Biochemist: The target is the RCK C-terminal domain of RB4869, an uncharacterized Rhodopirellula baltica transporter: GQSSAEIAESNSIGRRVVRIANPVVSGKRPSDIVAFADSPCQMSRVQREGRWRPTPPDYQFEIGDDVMLVGGASEIRRVSETLGE

The starting antibody Fv, with each chain numbered sequentially, is: VH: EVQLVESGGGLVQPGGSLRLSCAASGFTVSDYEMHWVRQAPGKGLEWVAYIWVDDGNTDYADSVKGRFTISADTSKNTAYLQMNSLRAEDTAVYYCSRMVLLSRTYFAMDYWGQGTLVTVSS VL: DIQMTQSPSSLSASVGDRVTITCRASQAIGDYLAWYQQKPGKAPKLLIYAASKLYSGVPSRFSGSGSGTDFTLTISSLQPEDFATYYCQSDDQYPTFGQGTKVEIK

What does the site look like?

Structural biologist: The target presents strands bearing Arg15, Arg16, Arg45, Trp52 and Val70, a loop with Ser12 and Ile13, and a helix with Ala73, Ile76 and Arg77. All structures and binding effects here are computed, not measured. Each step modifies the best design so far, the template.

Biochemist: How is binding affected by VL aspartate 91 to leucine?

Structural biologist: Very negatively, the prediction says. This CDR-L3 aspartate forms salt bridges with target Arg15 and Arg45. With leucine no reliable pose emerges, probably because a hydrocarbon cannot balance those charges.

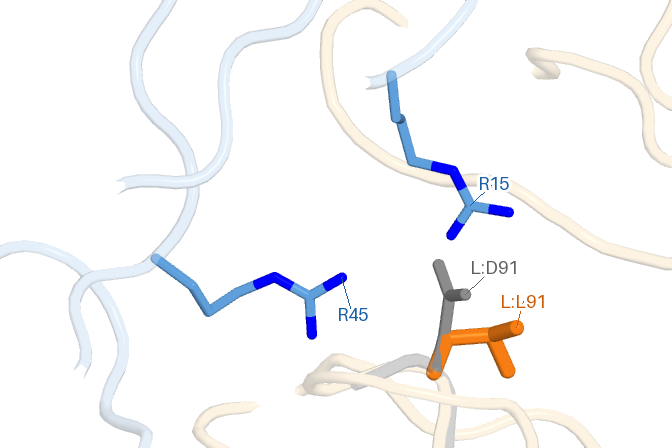
VL aspartate 91 to leucine, overlaid on the earlier pose near target Arg15 and Arg45, with the old side chain gray, the new orange and the target blue. These views use one predicted model apiece and draw its polar contacts as dashes; the description keeps to bonds found in a majority of the models.

Biochemist: How does a variant with VH glutamate 33 to glutamine, aspartate 55 to glutamate and asparagine 57 to histidine compare with the template?

Structural biologist: It is predicted to bind more tightly, and becomes the template. In CDR-H1, Gln33 gives up a salt bridge to target Arg15 but keeps the backbone hydrogen bond. In CDR-H2, the longer Glu55 retains the bridge to target Arg16 and reaches Ala73 and Ile76, while His57 rests against Arg16, which asparagine only grazed. Broader packing may help, but no replacement can be credited alone.

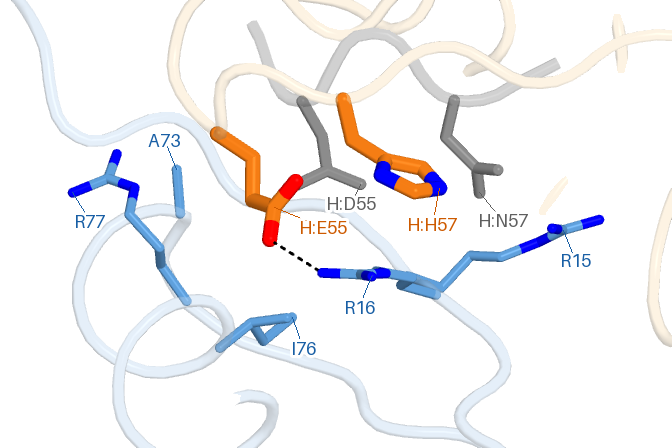
VH aspartate 55 to glutamate and asparagine 57 to histidine, near target Arg16, Ala73 and Ile76.

Biochemist: Take VH aspartate 31 to glutamine, tryptophan 52 to tyrosine and histidine 57 to asparagine. Beneficial, detrimental or neutral?

Structural biologist: Strongly detrimental, as modelled. VH Trp52 spans the target's Ser12 to Arg15 stretch and its helix; tyrosine packs only against Gly14. Asn57 hardly reaches target Arg16, and Gln31 trades a hydrogen bond to target Ser10 for a backbone one to Ser12. Lost packing plausibly contributes.

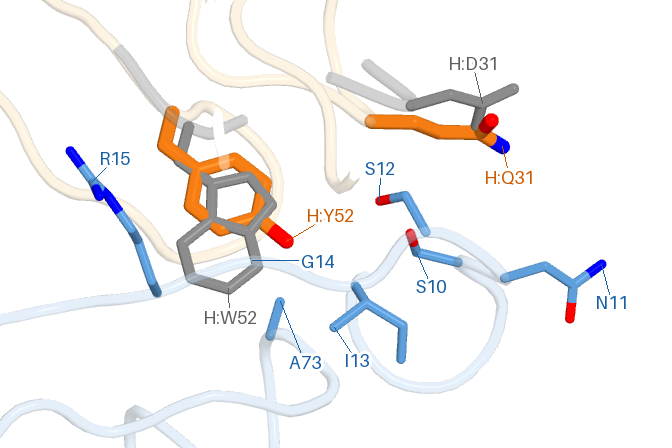
VH tryptophan 52 to tyrosine and aspartate 31 to glutamine, near target Ser10 through Arg15.

Biochemist: Does VH glutamate 55 to leucine gain or lose affinity?

Structural biologist: Neither, by prediction, so the template stays. Leucine forfeits the target Arg16 salt bridge but still contacts Arg16, Ala73 and Ile76, and adds Arg77. Packing seems able to substitute for charge here.

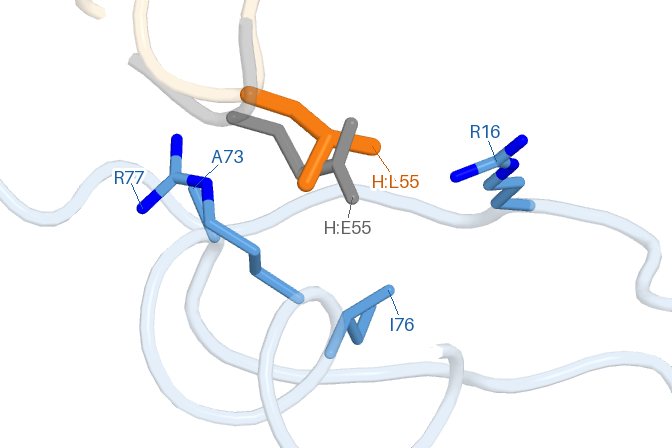
VH glutamate 55 to leucine, near target Arg16, Ala73, Ile76 and Arg77.

Biochemist: Which way does affinity move with VL aspartate 92 to asparagine?

Structural biologist: Upward in the model, and we carry it forward. Both residues lie against target Trp52, but asparagine adds a hydrogen bond to Arg45. A neutral amide may suit this spot between an indole and an arginine.

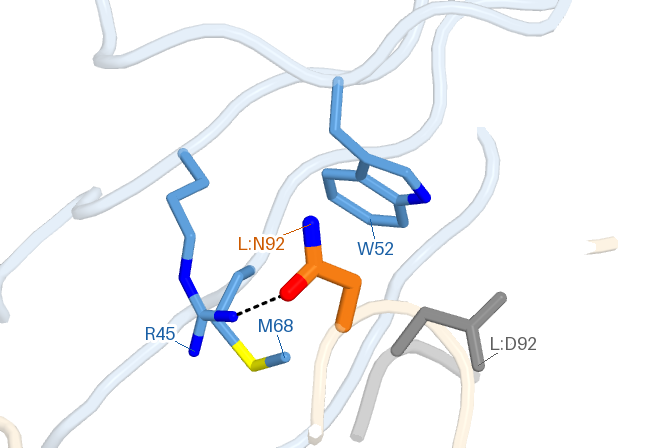
VL aspartate 92 to asparagine, near target Arg45 and Trp52.

Biochemist: What is the effect of VH tryptophan 52 to phenylalanine, with VL glutamine 93 to glutamate and tyrosine 94 to glycine?

Structural biologist: Negative, in the prediction. Phenylalanine loses the hydrogen bond to target Ser12 and contact with Gly72 and Ile76. Glu93 shifts from target Trp52 to Arg15 and Val17, while Gly94 drops a faint Arg15 contact. The smaller ring may be costly, though it isn't isolated.

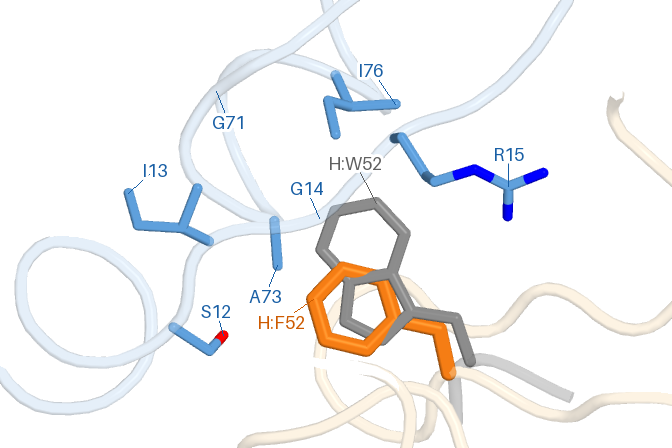
VH tryptophan 52 to phenylalanine, near target Ser12, Gly14 and Ile76.

Biochemist: How does VH tryptophan 52 to leucine compare with the template?

Structural biologist: It is expected to bind far more weakly, and has no dependable pose. This replacement stands alone, suggesting that the broad indole is needed to cover target Ile13, Gly14 and the helix together.

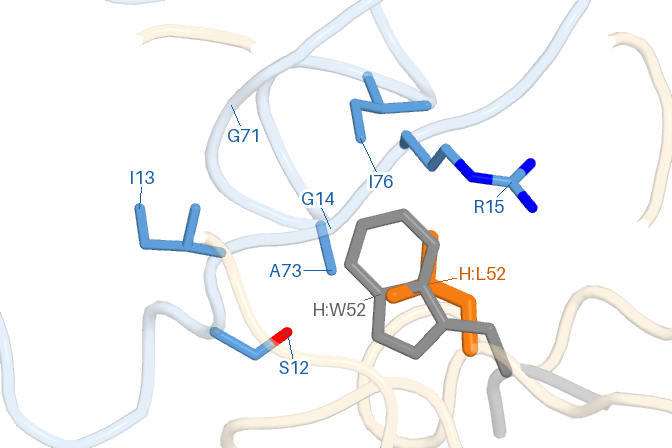
VH tryptophan 52 to leucine, near target Ile13, Gly14, Ala73 and Ile76.

Biochemist: How would you label VH valine 53 to threonine?

Structural biologist: Highly detrimental, by computation. Neither residue steadily touches the target, and neighbouring VH Trp52 merely loses target Gly72. The contacts don't explain so large a drop.

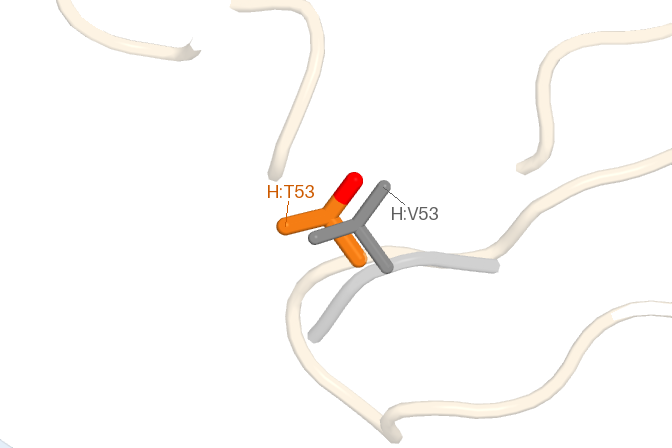
VH valine 53 to threonine, with no target residue close enough to draw.

Biochemist: Is affinity gained or lost with VH glutamine 33 to tryptophan?

Structural biologist: Much is lost in the prediction, which finds no convincing pose. Glutamine, like the original glutamate, hydrogen-bonds to the target Arg15 backbone; an indole is probably too bulky for that job.

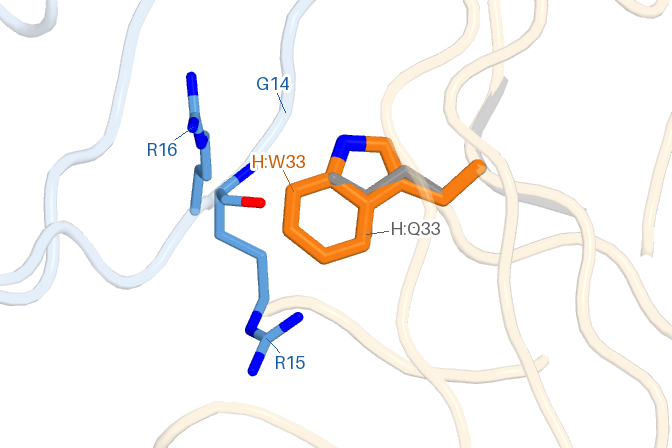
VH glutamine 33 to tryptophan, overlaid on the earlier pose near target Gly14, Arg15 and Arg16.

Biochemist: Where does VH phenylalanine 107 to glutamate take affinity?

Structural biologist: Steeply downward, as computed, leaving the pose uncertain. This CDR-H3 ring covers target Ile13, Gly14, Arg15 and Val70. Despite the arginine, that patch is largely nonpolar and likely unwelcoming to a carboxylate.

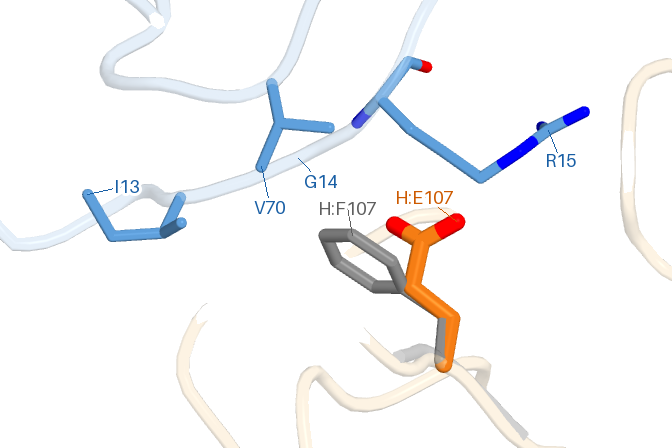
VH phenylalanine 107 to glutamate, overlaid on the earlier pose near target Ile13, Arg15 and Val70.

Biochemist: How does binding respond to VL tyrosine 32 to asparagine?

Structural biologist: Negatively, in the model. Both residues contact target Arg45 from CDR-L1, but VL Asp91 loses its backbone hydrogen bond to that arginine. Tyrosine may support the arrangement better.

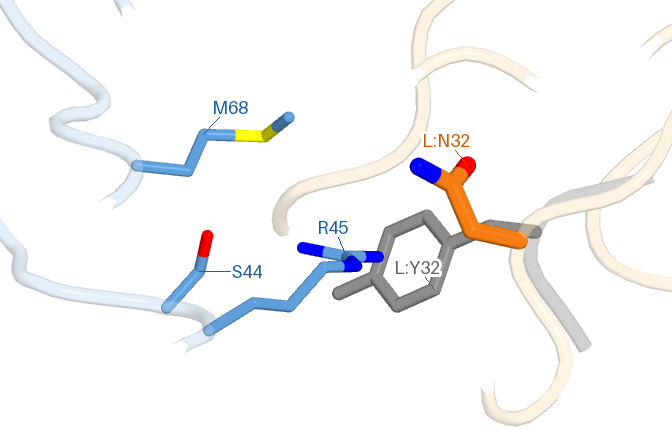
VL tyrosine 32 to asparagine, near target Ser44 and Arg45.

Biochemist: How does VH tyrosine 50 to phenylalanine compare?

Structural biologist: Predicted binding is far weaker. Tyrosine only brushes target Arg15 and Arg16, and phenylalanine makes no lasting contact. VH Trp52 and Asp54 also lose hydrogen bonds to target Ser12, so the hydroxyl may help position CDR-H2.

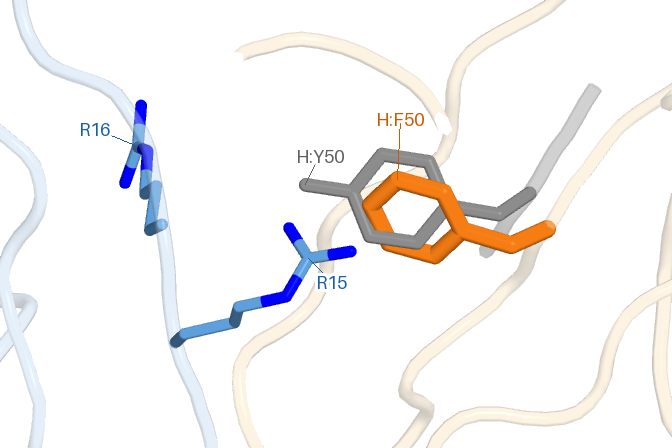
VH tyrosine 50 to phenylalanine, near target Arg15 and Arg16.

Biochemist: Which label fits VH methionine 99 to glutamate?

Structural biologist: Neutral, by prediction, so methionine stays. In CDR-H3, a marginal contact with target Arg15 becomes a salt bridge. The cost of stripping water from the carboxylate may cancel the benefit.

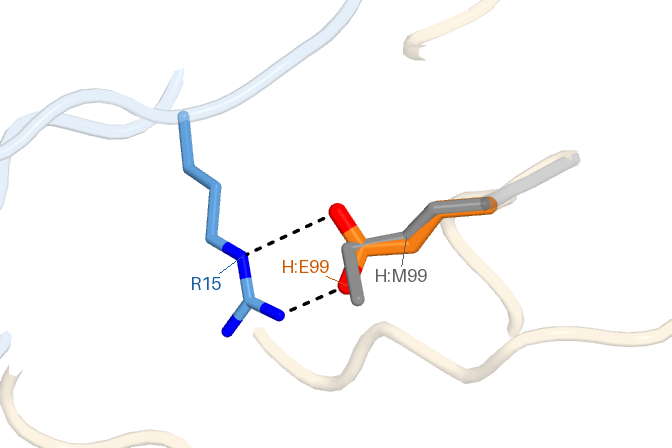
VH methionine 99 to glutamate, near target Arg15.

Biochemist: Gain or loss for VL tyrosine 32 to phenylalanine?

Structural biologist: A large predicted loss, larger than with asparagine. The ring still meets target Arg45, but the distant VH hydrogen bonds to target Ser12 disappear. Both replacements lack the phenolic hydroxyl, which may matter, though the contacts don't show how.

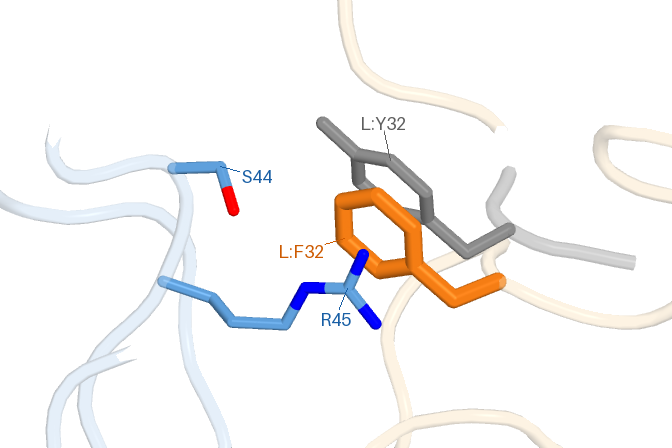
VL tyrosine 32 to phenylalanine, near target Ser44 and Arg45.

Biochemist: Which direction does affinity take with VL tyrosine 94 to proline?

Structural biologist: Upward, as modelled, giving a new template. Tyrosine scarcely reaches target Arg15, and proline has no steady contact. However, VL Asn92 gains a backbone hydrogen bond to Arg15, and VL Gln93 now meets target Val17. Proline may shape CDR-L3 favorably. The VH hydrogen bonds to target Ser12 vanish here too, so their loss alone cannot explain the earlier setbacks.

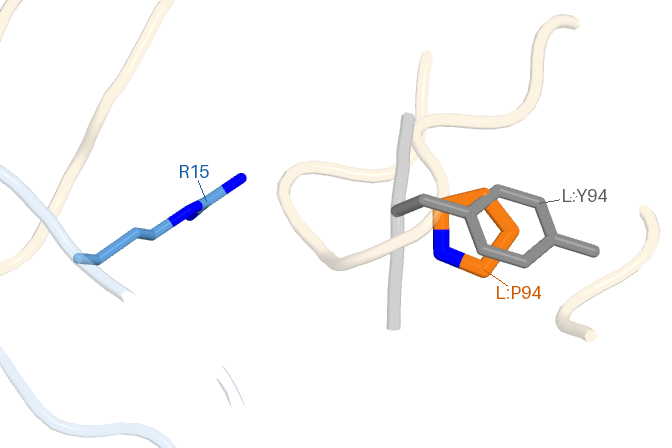
VL tyrosine 94 to proline, near target Arg15.

Biochemist: What happens with VL glutamine 27 to tyrosine, tyrosine 32 to phenylalanine and aspartate 91 to proline?

Structural biologist: Predicted binding suffers heavily, with no trustworthy pose. In the template, Gln27 hydrogen-bonds to the backbone of target Gly50 and Trp52, Tyr32 leans on Arg45, and Asp91 engages Arg15 and Arg45. Replacing either of the last two was already costly, so Tyr27's share is unknown.

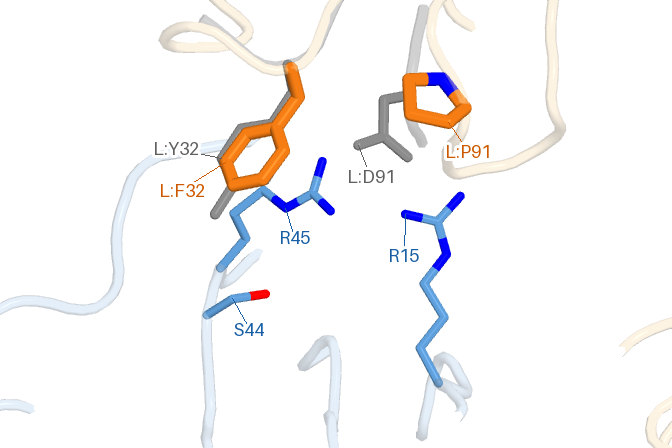
VL tyrosine 32 to phenylalanine and aspartate 91 to proline, overlaid on the earlier pose near target Arg15 and Arg45.

Biochemist: How do VH aspartate 54 to alanine, VH glutamate 55 to aspartate and VL asparagine 92 to aspartate together compare with the template?

Structural biologist: The variant is expected to bind much more weakly. Ala54 loses target Ser10, and the shorter Asp55 keeps its Arg16 bridge but leaves the helix. Asp92 exchanges packing on target Trp52 for an Arg45 salt bridge. Lost packing may outweigh that added pairing, but the effects can't be separated.

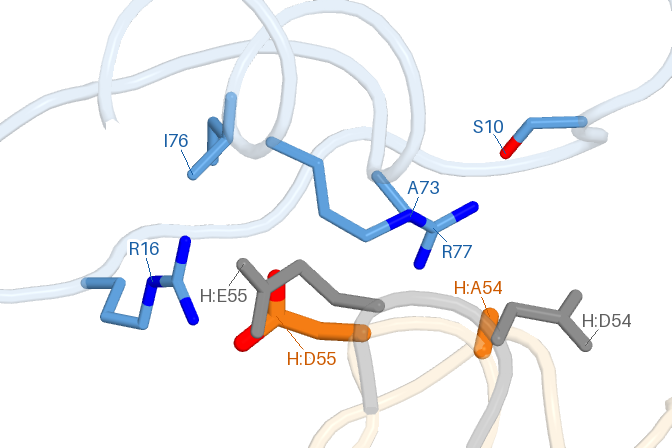
VH glutamate 55 to aspartate and aspartate 54 to alanine, near target Ser10, Arg16 and Ile76.

Biochemist: Which design comes out best overall?

Structural biologist: The one with VH Gln33, Glu55 and His57 plus VL Asn92 and Pro94. It has a confidently modelled interface and far better predicted binding than the start: VH: EVQLVESGGGLVQPGGSLRLSCAASGFTVSDYQMHWVRQAPGKGLEWVAYIWVDEGHTDYADSVKGRFTISADTSKNTAYLQMNSLRAEDTAVYYCSRMVLLSRTYFAMDYWGQGTLVTVSS VL: DIQMTQSPSSLSASVGDRVTITCRASQAIGDYLAWYQQKPGKAPKLLIYAASKLYSGVPSRFSGSGSGTDFTLTISSLQPEDFATYYCQSDNQPPTFGQGTKVEIK

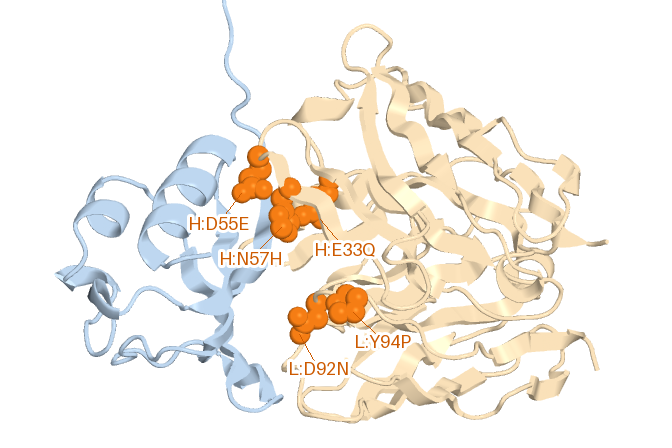
The final complex, target pale blue and binder pale orange, with side chains that differ from the start as orange spheres.

Biochemist: So what does this target want from a binder?

Structural biologist: The predictions favor large aromatics, VH Trp52 and Phe107, over the surface around target Ile13 and Gly14, and an acid at VL 91 facing Arg15 and Arg45. They favor a slim hydrogen-bonding residue at VH 33, and one at VH 55 that reaches the target helix, charged or not. CDR-L3 does best with asparagine at 92 and proline at 94.

They argue against shrinking VH Trp52, charging VH 107, or replacing VH Tyr50, VH Val53 or VL Tyr32, even conservatively. Although the site is rich in arginine, extra salt bridges don't reliably raise predicted affinity.